Client: Which surface of the target, the bacterial Clp protease adapter ClpS, does this minibinder cover?

Consultant: It covers an acidic loop and the neighbouring helices, where aromatic and aliphatic side chains lie among charged ones. Nothing here has been made or tested, so all structures and binding effects are predictions.

Client: The target sequence is MRSKEVLQEHSVKLQQKPRPKRQPRYHVILWDDDEHTYDYVIQMMRELFGYPEEQGFQIAAGVDQAGRAICLTTTREHAELKRDQIHAYGKDRLIRQCKGSMWASIEPQPETT

The starting binder is QKKRKKEDKEFQELFVSLFKAFFKIIVETAKRAAEDADDDDDDDDEDYRIIRKYKKKYRKIMKIFYKLFRKNGIRLKFR

The two are predicted to dock like this:
């Protein structure tokens, strides 16, 4: 339930903090590899994010082209959930060389855009 | 008939791999041409209009490949 905060020497930050008026935003990043396919990403984006095929394709093409792509920008807790869902999604059963899920990470959205 | 489909699949995958390699060279050349300016920033920088145009063309062509591969029962791989 609690979002992960940057641990300082202030242990009070580990407790139930008040809700901030504005939460920092985080990107969910999907990373390239050589074990997955466009169809895998399109289906994963549909199942985990509810994205239509075109949006899933754009994410897959971005991963292929640039090595990574942003799947979602959201609150920290939601981003952590989605990252974990990607990690738990499973291997591509139609590719025998595939050994597991794709890798994802979260990162804070840069300030001042 | 089945042998011909496997050979067509291998040819299509080779063609896509060559296209990706060629496109990567084009993007790297455009980045080198821009480096004498002040921009060595990455591919998502909106200040580099020509690189953005090439990236958009890449995605259009990859979508054509994706649809062709799906129609032929071939899965389009990364890299």
């Amino acid at each position: 339930m609690r979002s992960k905060e940057v641990l300082q020497e202030h242990s009070v930050k580990l407790q139930q903090k008040p809700r901030p008026k504005r939460q920092p935003r985080y990107h969910v990043i999907l990373w390239d590899d050589d074990e997955h396919t466009y169809d895998y990403v399109i289906q994963m984006m549909r199942e985990l994010f509810g994205y239509p095929e075109e949006q899933g394709f754009q994410i897959a093409a971005g991963v292929d082209q640039a090595g990574r792509a942003i799947c979602l920008t959201t609150t920290r807790e939601h981003a952590e959930l989605k990252r974990d869902q990607i990690h738990a999604y499973g291997k591509d059963r139609l590719i025998r060389q595939c050994k597991g899920s794709m890798w994802a990470s979260i990162e804070p959205q840069p300030e001042t855009t | 008939q089945k042998k011909r489909k496997k050979e067509d699949k291998e040819f299509q995958e080779l063609f896509v791999s060559l296209f990706k390699a060629f496109f990567k060279i084009i993007v790297e050349t455009a980045k080198r041409a821009a480096e004498d300016a002040d921009d060595d920033d990455d591919d998502d920088d909106e200040d580099y209009r020509i690189i953005r145009k090439y990236k958009k063309k890449y995605r259009k062509i990859m979508k054509i490949f994706y649809k062709l591969f799906r129609k032929n029962g071939i899965r389009l791989k990364f890299r």

The first candidate makes the binder changes Y66M, R75K and K77E. What do the original residues touch?

Consultant: Y66, in the second helix, rests against target Y38, D39, I42 and F57 and hydrogen-bonds to D39. In the tail, R75 meets target T37 and L94, while K77 grazes H36, T37, Y38 and D64. Computed binding goes down sharply, leaving no reliable pose. Losing the ring or adding an acid near this acidic surface could each be responsible.

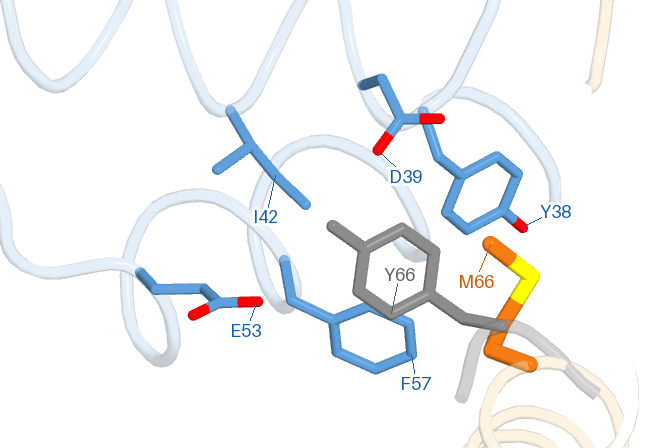
Y66M is overlaid on the earlier pose near target Y38, D39, I42 and F57, with the old side chain gray, the new orange and target residues blue. Each close-up shows one of several predicted models, with close polar atoms joined by dashes; the text follows the consensus of the predictions, so the two can differ.

Client: What about R79E alone? The binder's last residue lies along target D32, D33 and D34, with a salt bridge to D32 and a backbone hydrogen bond to D64.

Consultant: The predicted loss is large, and the binder's placement becomes uncertain. The aspartates probably repel a glutamate.

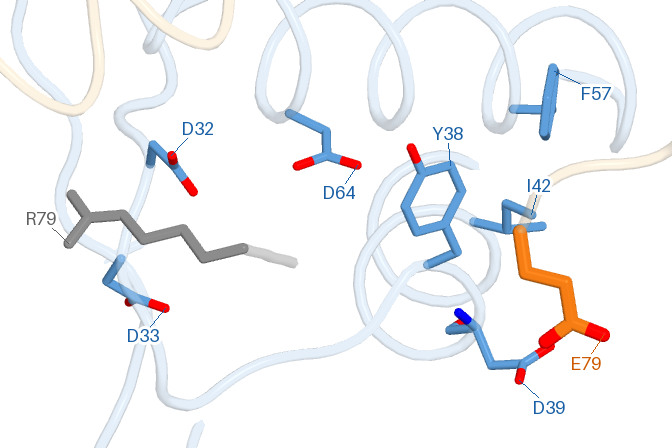
R79E is overlaid on the earlier pose near target D32, D33 and D64.

Client: And K20M with R79M? K20, in the first helix, forms a salt bridge with target D64, and R79 sits at the acidic loop.

Consultant: This ranks lower, with no dependable pose. Both changes remove a positive charge facing aspartates, a plausible cause, though their effects cannot be separated.

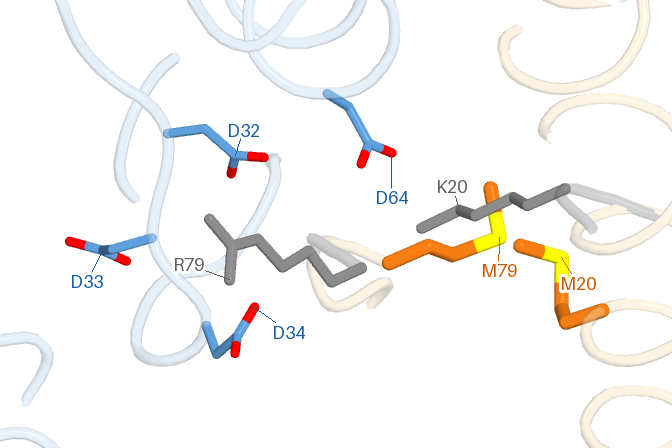
R79M and K20M are shown with target D32, D33, D34 and D64.

Client: Suppose R79E comes with Y58E and L76A. Y58 hydrogen-bonds to target D64 and touches Q65, while L76 holds target Y38 by side-chain contact and a backbone hydrogen bond.

Consultant: Computed binding falls a long way, and no trustworthy pose emerges. R79E does that alone, so we learn little about the other two.

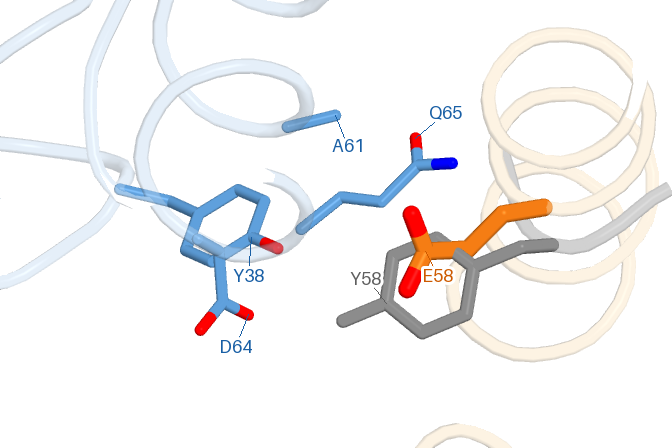
Y58E is overlaid on the earlier pose near target Y38, A61, D64 and Q65.

Client: How do F23N, Y58N and R70Y fare? F23 brushes target Q65, Y58 meets D64 and Q65, and R70 forms a salt bridge with target E53.

Consultant: They rank far lower, without a settled pose. Replacing two rings with small polar groups may weaken packing, and tyrosine cannot keep the salt bridge.

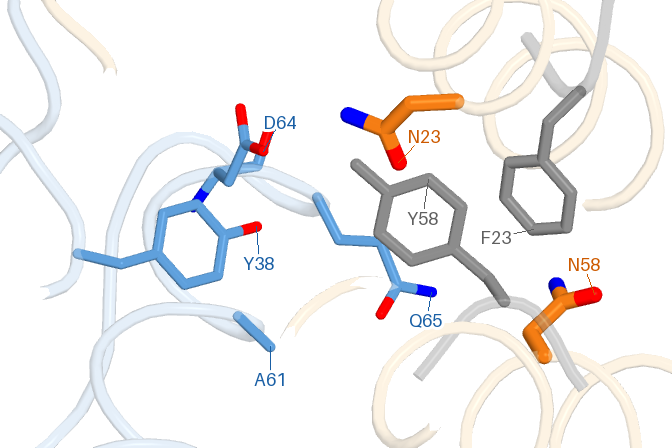
Y58N and F23N are overlaid on the earlier pose near target Y38, A61, D64 and Q65.

Client: Take Y58I, K77L and R79H, at the positions facing target D64 and Q65, the stretch around H36, and the acidic loop.

Consultant: That is a large predicted loss, and the pose is unresolved. Stripping positive charge from the tail may contribute, but no change is isolated.

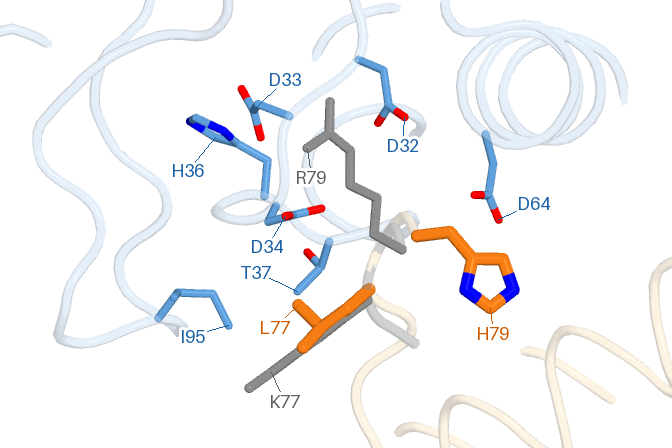
R79H and K77L are shown with target D32, D33, D34, H36 and I95.

Client: What of Y66W and R75D? Y66 covers the patch around target I42, and R75 touches T37 and L94.

Consultant: Computed binding drops steeply, with no credible pose. Tryptophan may be too bulky, or aspartate may be repelled by target D39. The starting binder remains the current lead.

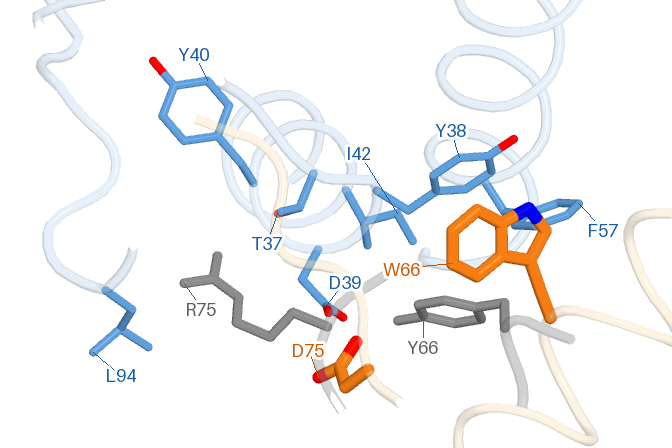
Y66W and R75D are overlaid on the earlier pose near target T37, D39, I42, F57 and L94.

Client: What does F78L do? F78 sits in a pocket of target H36, T37, Y38, V41, A60, V63, D64 and M102, with a backbone hydrogen bond to H36.

Consultant: Computed binding goes up, and this becomes the current lead. Leucine keeps the backbone bond and most of the pocket, but no longer reaches V63 or D64, and binder R79 loses its salt bridge to D32. The contacts alone don't explain the gain; perhaps the smaller, branched side chain fits with less strain.

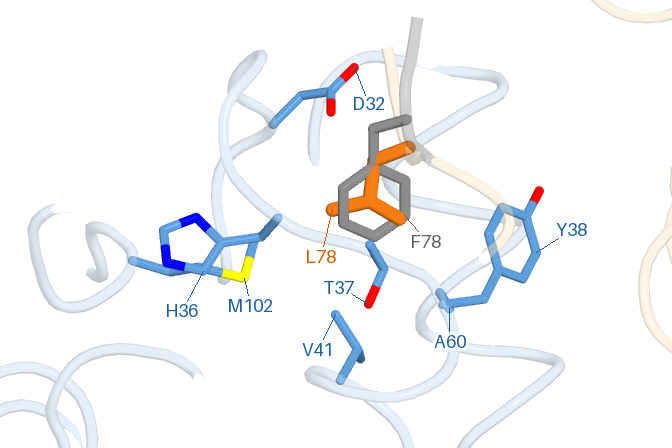
F78L is shown with target H36, T37, Y38, V41, A60 and M102.

Client: On that background, what about I26L and K67L, one in each helix and neither in lasting contact with the target?

Consultant: The ranking holds level, so neither is kept. Both leucines stay off the target, which likely explains it, although binder Y66 adds a hydrogen bond to target E53.

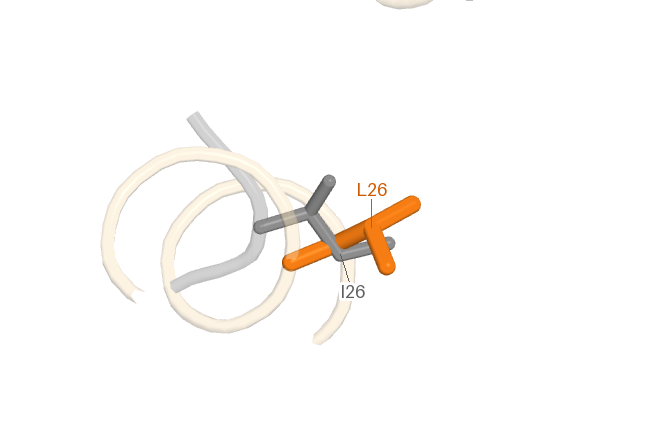
I26L is shown with no target residue close enough to draw.

Client: Consider F23L, K63F and K77R. F23 now has no regular target contact, K63 forms a salt bridge with target E54 and leans on F57, and K77 skims H36, T37 and Y38.

Consultant: Together they bring a predicted gain and become the current lead. L23 nestles against target Y38, F57, A61 and Q65, and F63 lies along E53, E54 and F57. R77 hydrogen-bonds to the backbone of target D34 and touches I95.

The helices' contacts shift too: binder F19 reaches target F57, V27 reaches Q65 and R59 settles against Q58, while K55 leaves Q65 and Y58 leaves both D64 and Q65. Fuller nonpolar cover of F57 may outweigh the lost salt bridge, but no single change can take the credit.

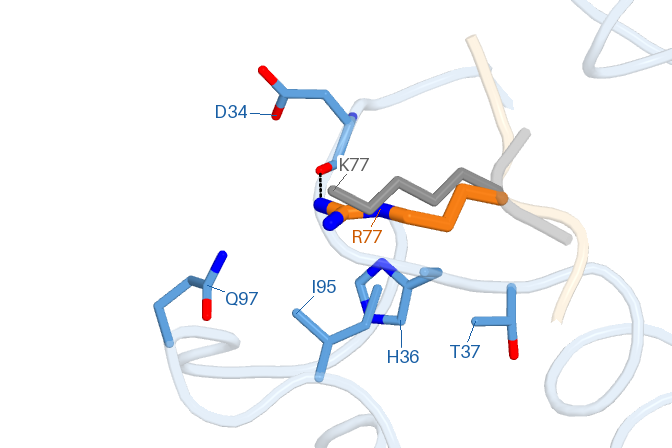
K77R is shown with target D34, H36, T37, I95 and Q97.

Client: And binder D36E with R59I? D36, in the first helix, is off the interface, and R59, in the second, rests against target Q58.

Consultant: The pair ranks higher and is carried forward. I59 touches both target F57 and Q58, binder K60 now meets E54, and L78 sits more firmly against T37. E36 stays clear of the target, so extra nonpolar contact from isoleucine is the likelier reason, though it is not isolated.

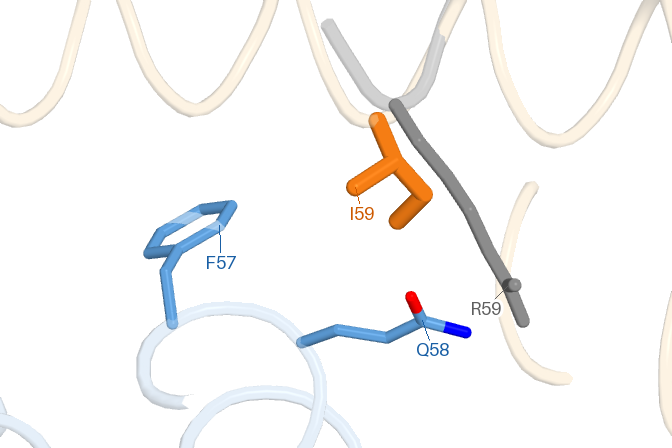
R59I is shown with target F57 and Q58.

Client: What happens with Y66F, K67L and L76I? Y66 still covers target Y38, I42 and F57 and bonds to D39, K67 is free, and L76 holds Y38.

Consultant: Computed binding is essentially unchanged, and the current lead stays. F66 keeps Y38, I42 and F57 but loses D39, which binder R70 takes up in a salt bridge, perhaps compensating. I76 preserves the hold on Y38, and L67 only grazes target E53.

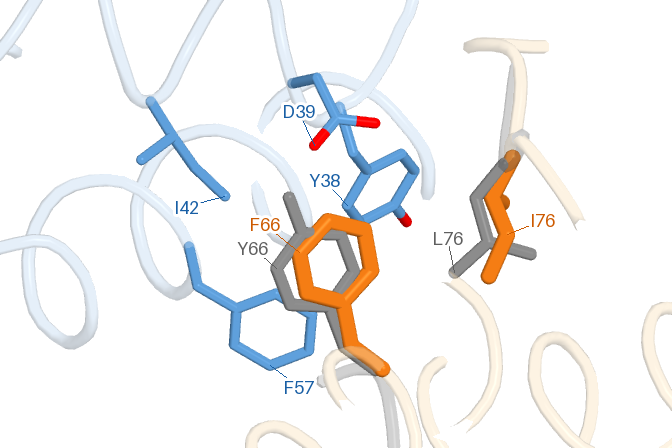
Y66F and L76I are shown with target Y38, D39, I42 and F57.

Client: How about K24E, T29I and K57A? Of these binder residues, only K24 touches the target, at Q65.

Consultant: The candidate ranks much lower. None of the new residues engages the target, binder F19 loses target F57, and L23 loses Y38 and F57. Added negative charge may push the first helix away from this acidic surface, though the other changes could also unsettle it.

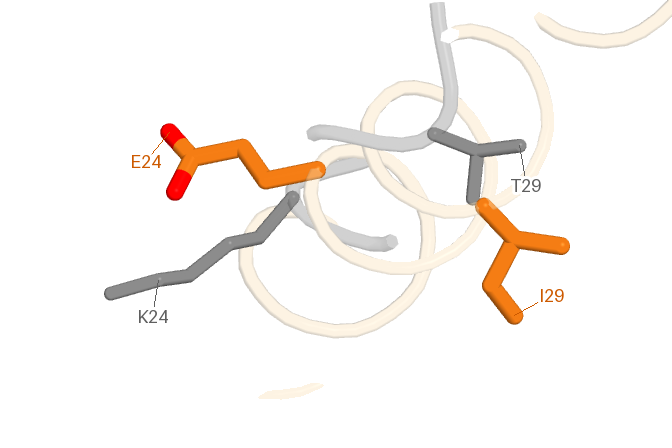
K24E and T29I are shown with the old binder overlaid on the new pose and no target residue close enough to draw.

Client: Suppose Y66F is paired with K60A. Y66 has its ring contacts and bond to target D39, and K60 lies against target E54.

Consultant: There is no clear predicted gain or loss, so the pair is set aside. A60 just brushes E54, and F66 keeps the nonpolar contacts. Binder R70 replaces R75 in a salt bridge to D39, suggesting that this aspartate can swap partners.

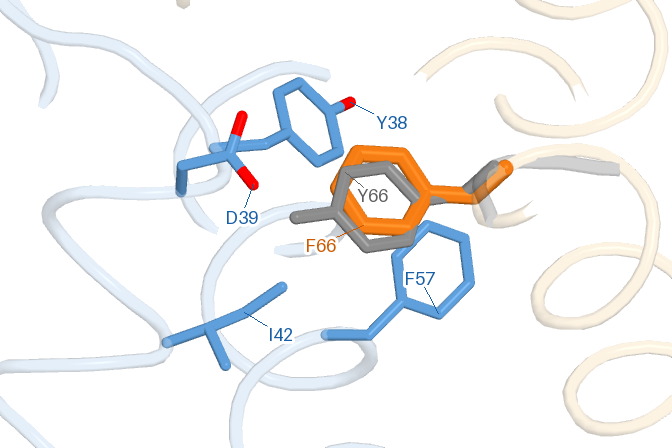
Y66F is shown with target Y38, D39, I42 and F57.

Client: And L76I alone, where leucine lies against target Y38 and bonds to its backbone?

Consultant: It ranks about level and is not adopted. Isoleucine keeps both interactions, so either branched side chain seems to serve.

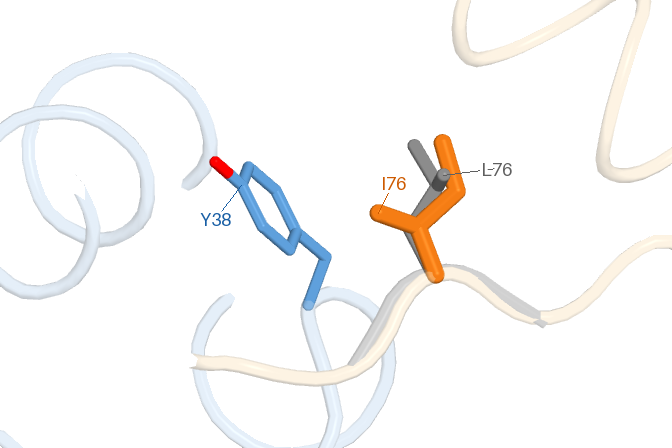
L76I is shown with target Y38.

Client: What about F22L, at a first-helix position that does not engage the target?

Consultant: Computed binding hardly moves, and the current lead stands. Leucine makes no lasting contact either, so the interface probably feels little difference.

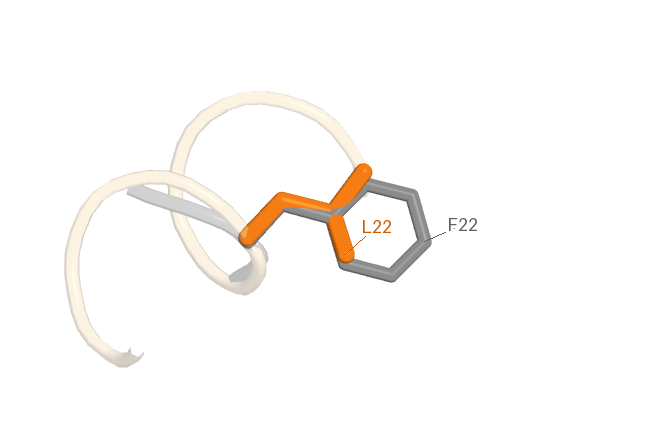
F22L is shown with the old binder overlaid on the new pose and no target residue close enough to draw.

Client: What does R4K do with Y66F? R4 is away from the interface, and Y66 meets target Y38, D39, I42 and F57.

Consultant: The ranking stays much the same, and neither is kept. K4 remains off the target, F66 retains all but D39, and binder R70 again bridges to that aspartate. The ring appears to matter more than its hydroxyl.

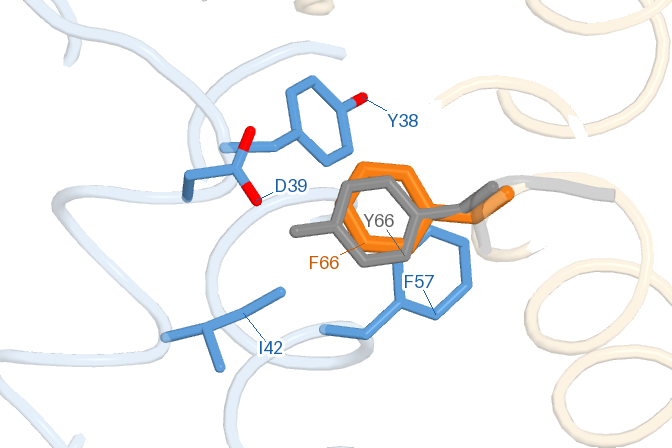
Y66F is shown with target Y38, D39, I42 and F57.

Client: Which design comes out best overall?

Consultant: The one carrying F23L, D36E, R59I, K63F, K77R and F78L ranks far higher than the start, with a confidently predicted interface.

Its sequence is QKKRKKEDKEFQELFVSLFKAFLKIIVETAKRAAEEADDDDDDDDEDYRIIRKYKKKYIKIMFIFYKLFRKNGIRLRLR

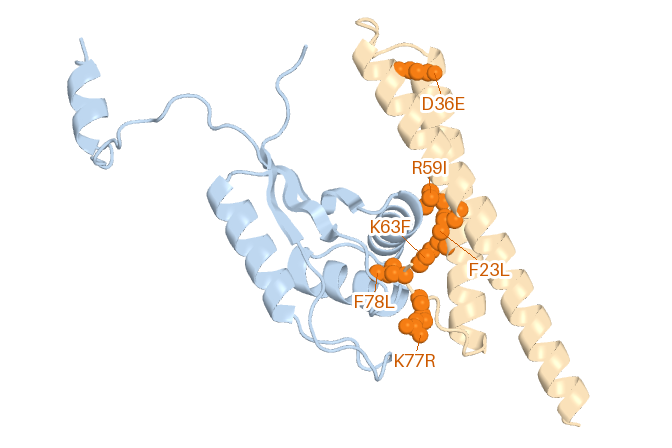
The final complex shows the target in pale blue, the binder in pale orange and side chains that differ from the start as orange spheres.

Client: So what does this target want from a binder?

Consultant: The predictions favor a tail that forms backbone hydrogen bonds with target H36 and Y38. On the binder, that goes with leucine or isoleucine at 76, and leucine over phenylalanine in the pocket at 78. They also favor nonpolar cover of target F57 by binder F19, L23, I59 and F63, supported as a group, with tyrosine or phenylalanine at 66 over target Y38 and I42.

Around that core they favor positive residues: binder K20 by target D64, R70 by E53, R75 by D39, and R77 and R79 at the acidic loop. The clearest thing to avoid is glutamate at binder position 79. Acids at 24, 58, 75 or 77, and methionine or tryptophan at 66, are also suspect, though their predicted losses all come in combination with other changes.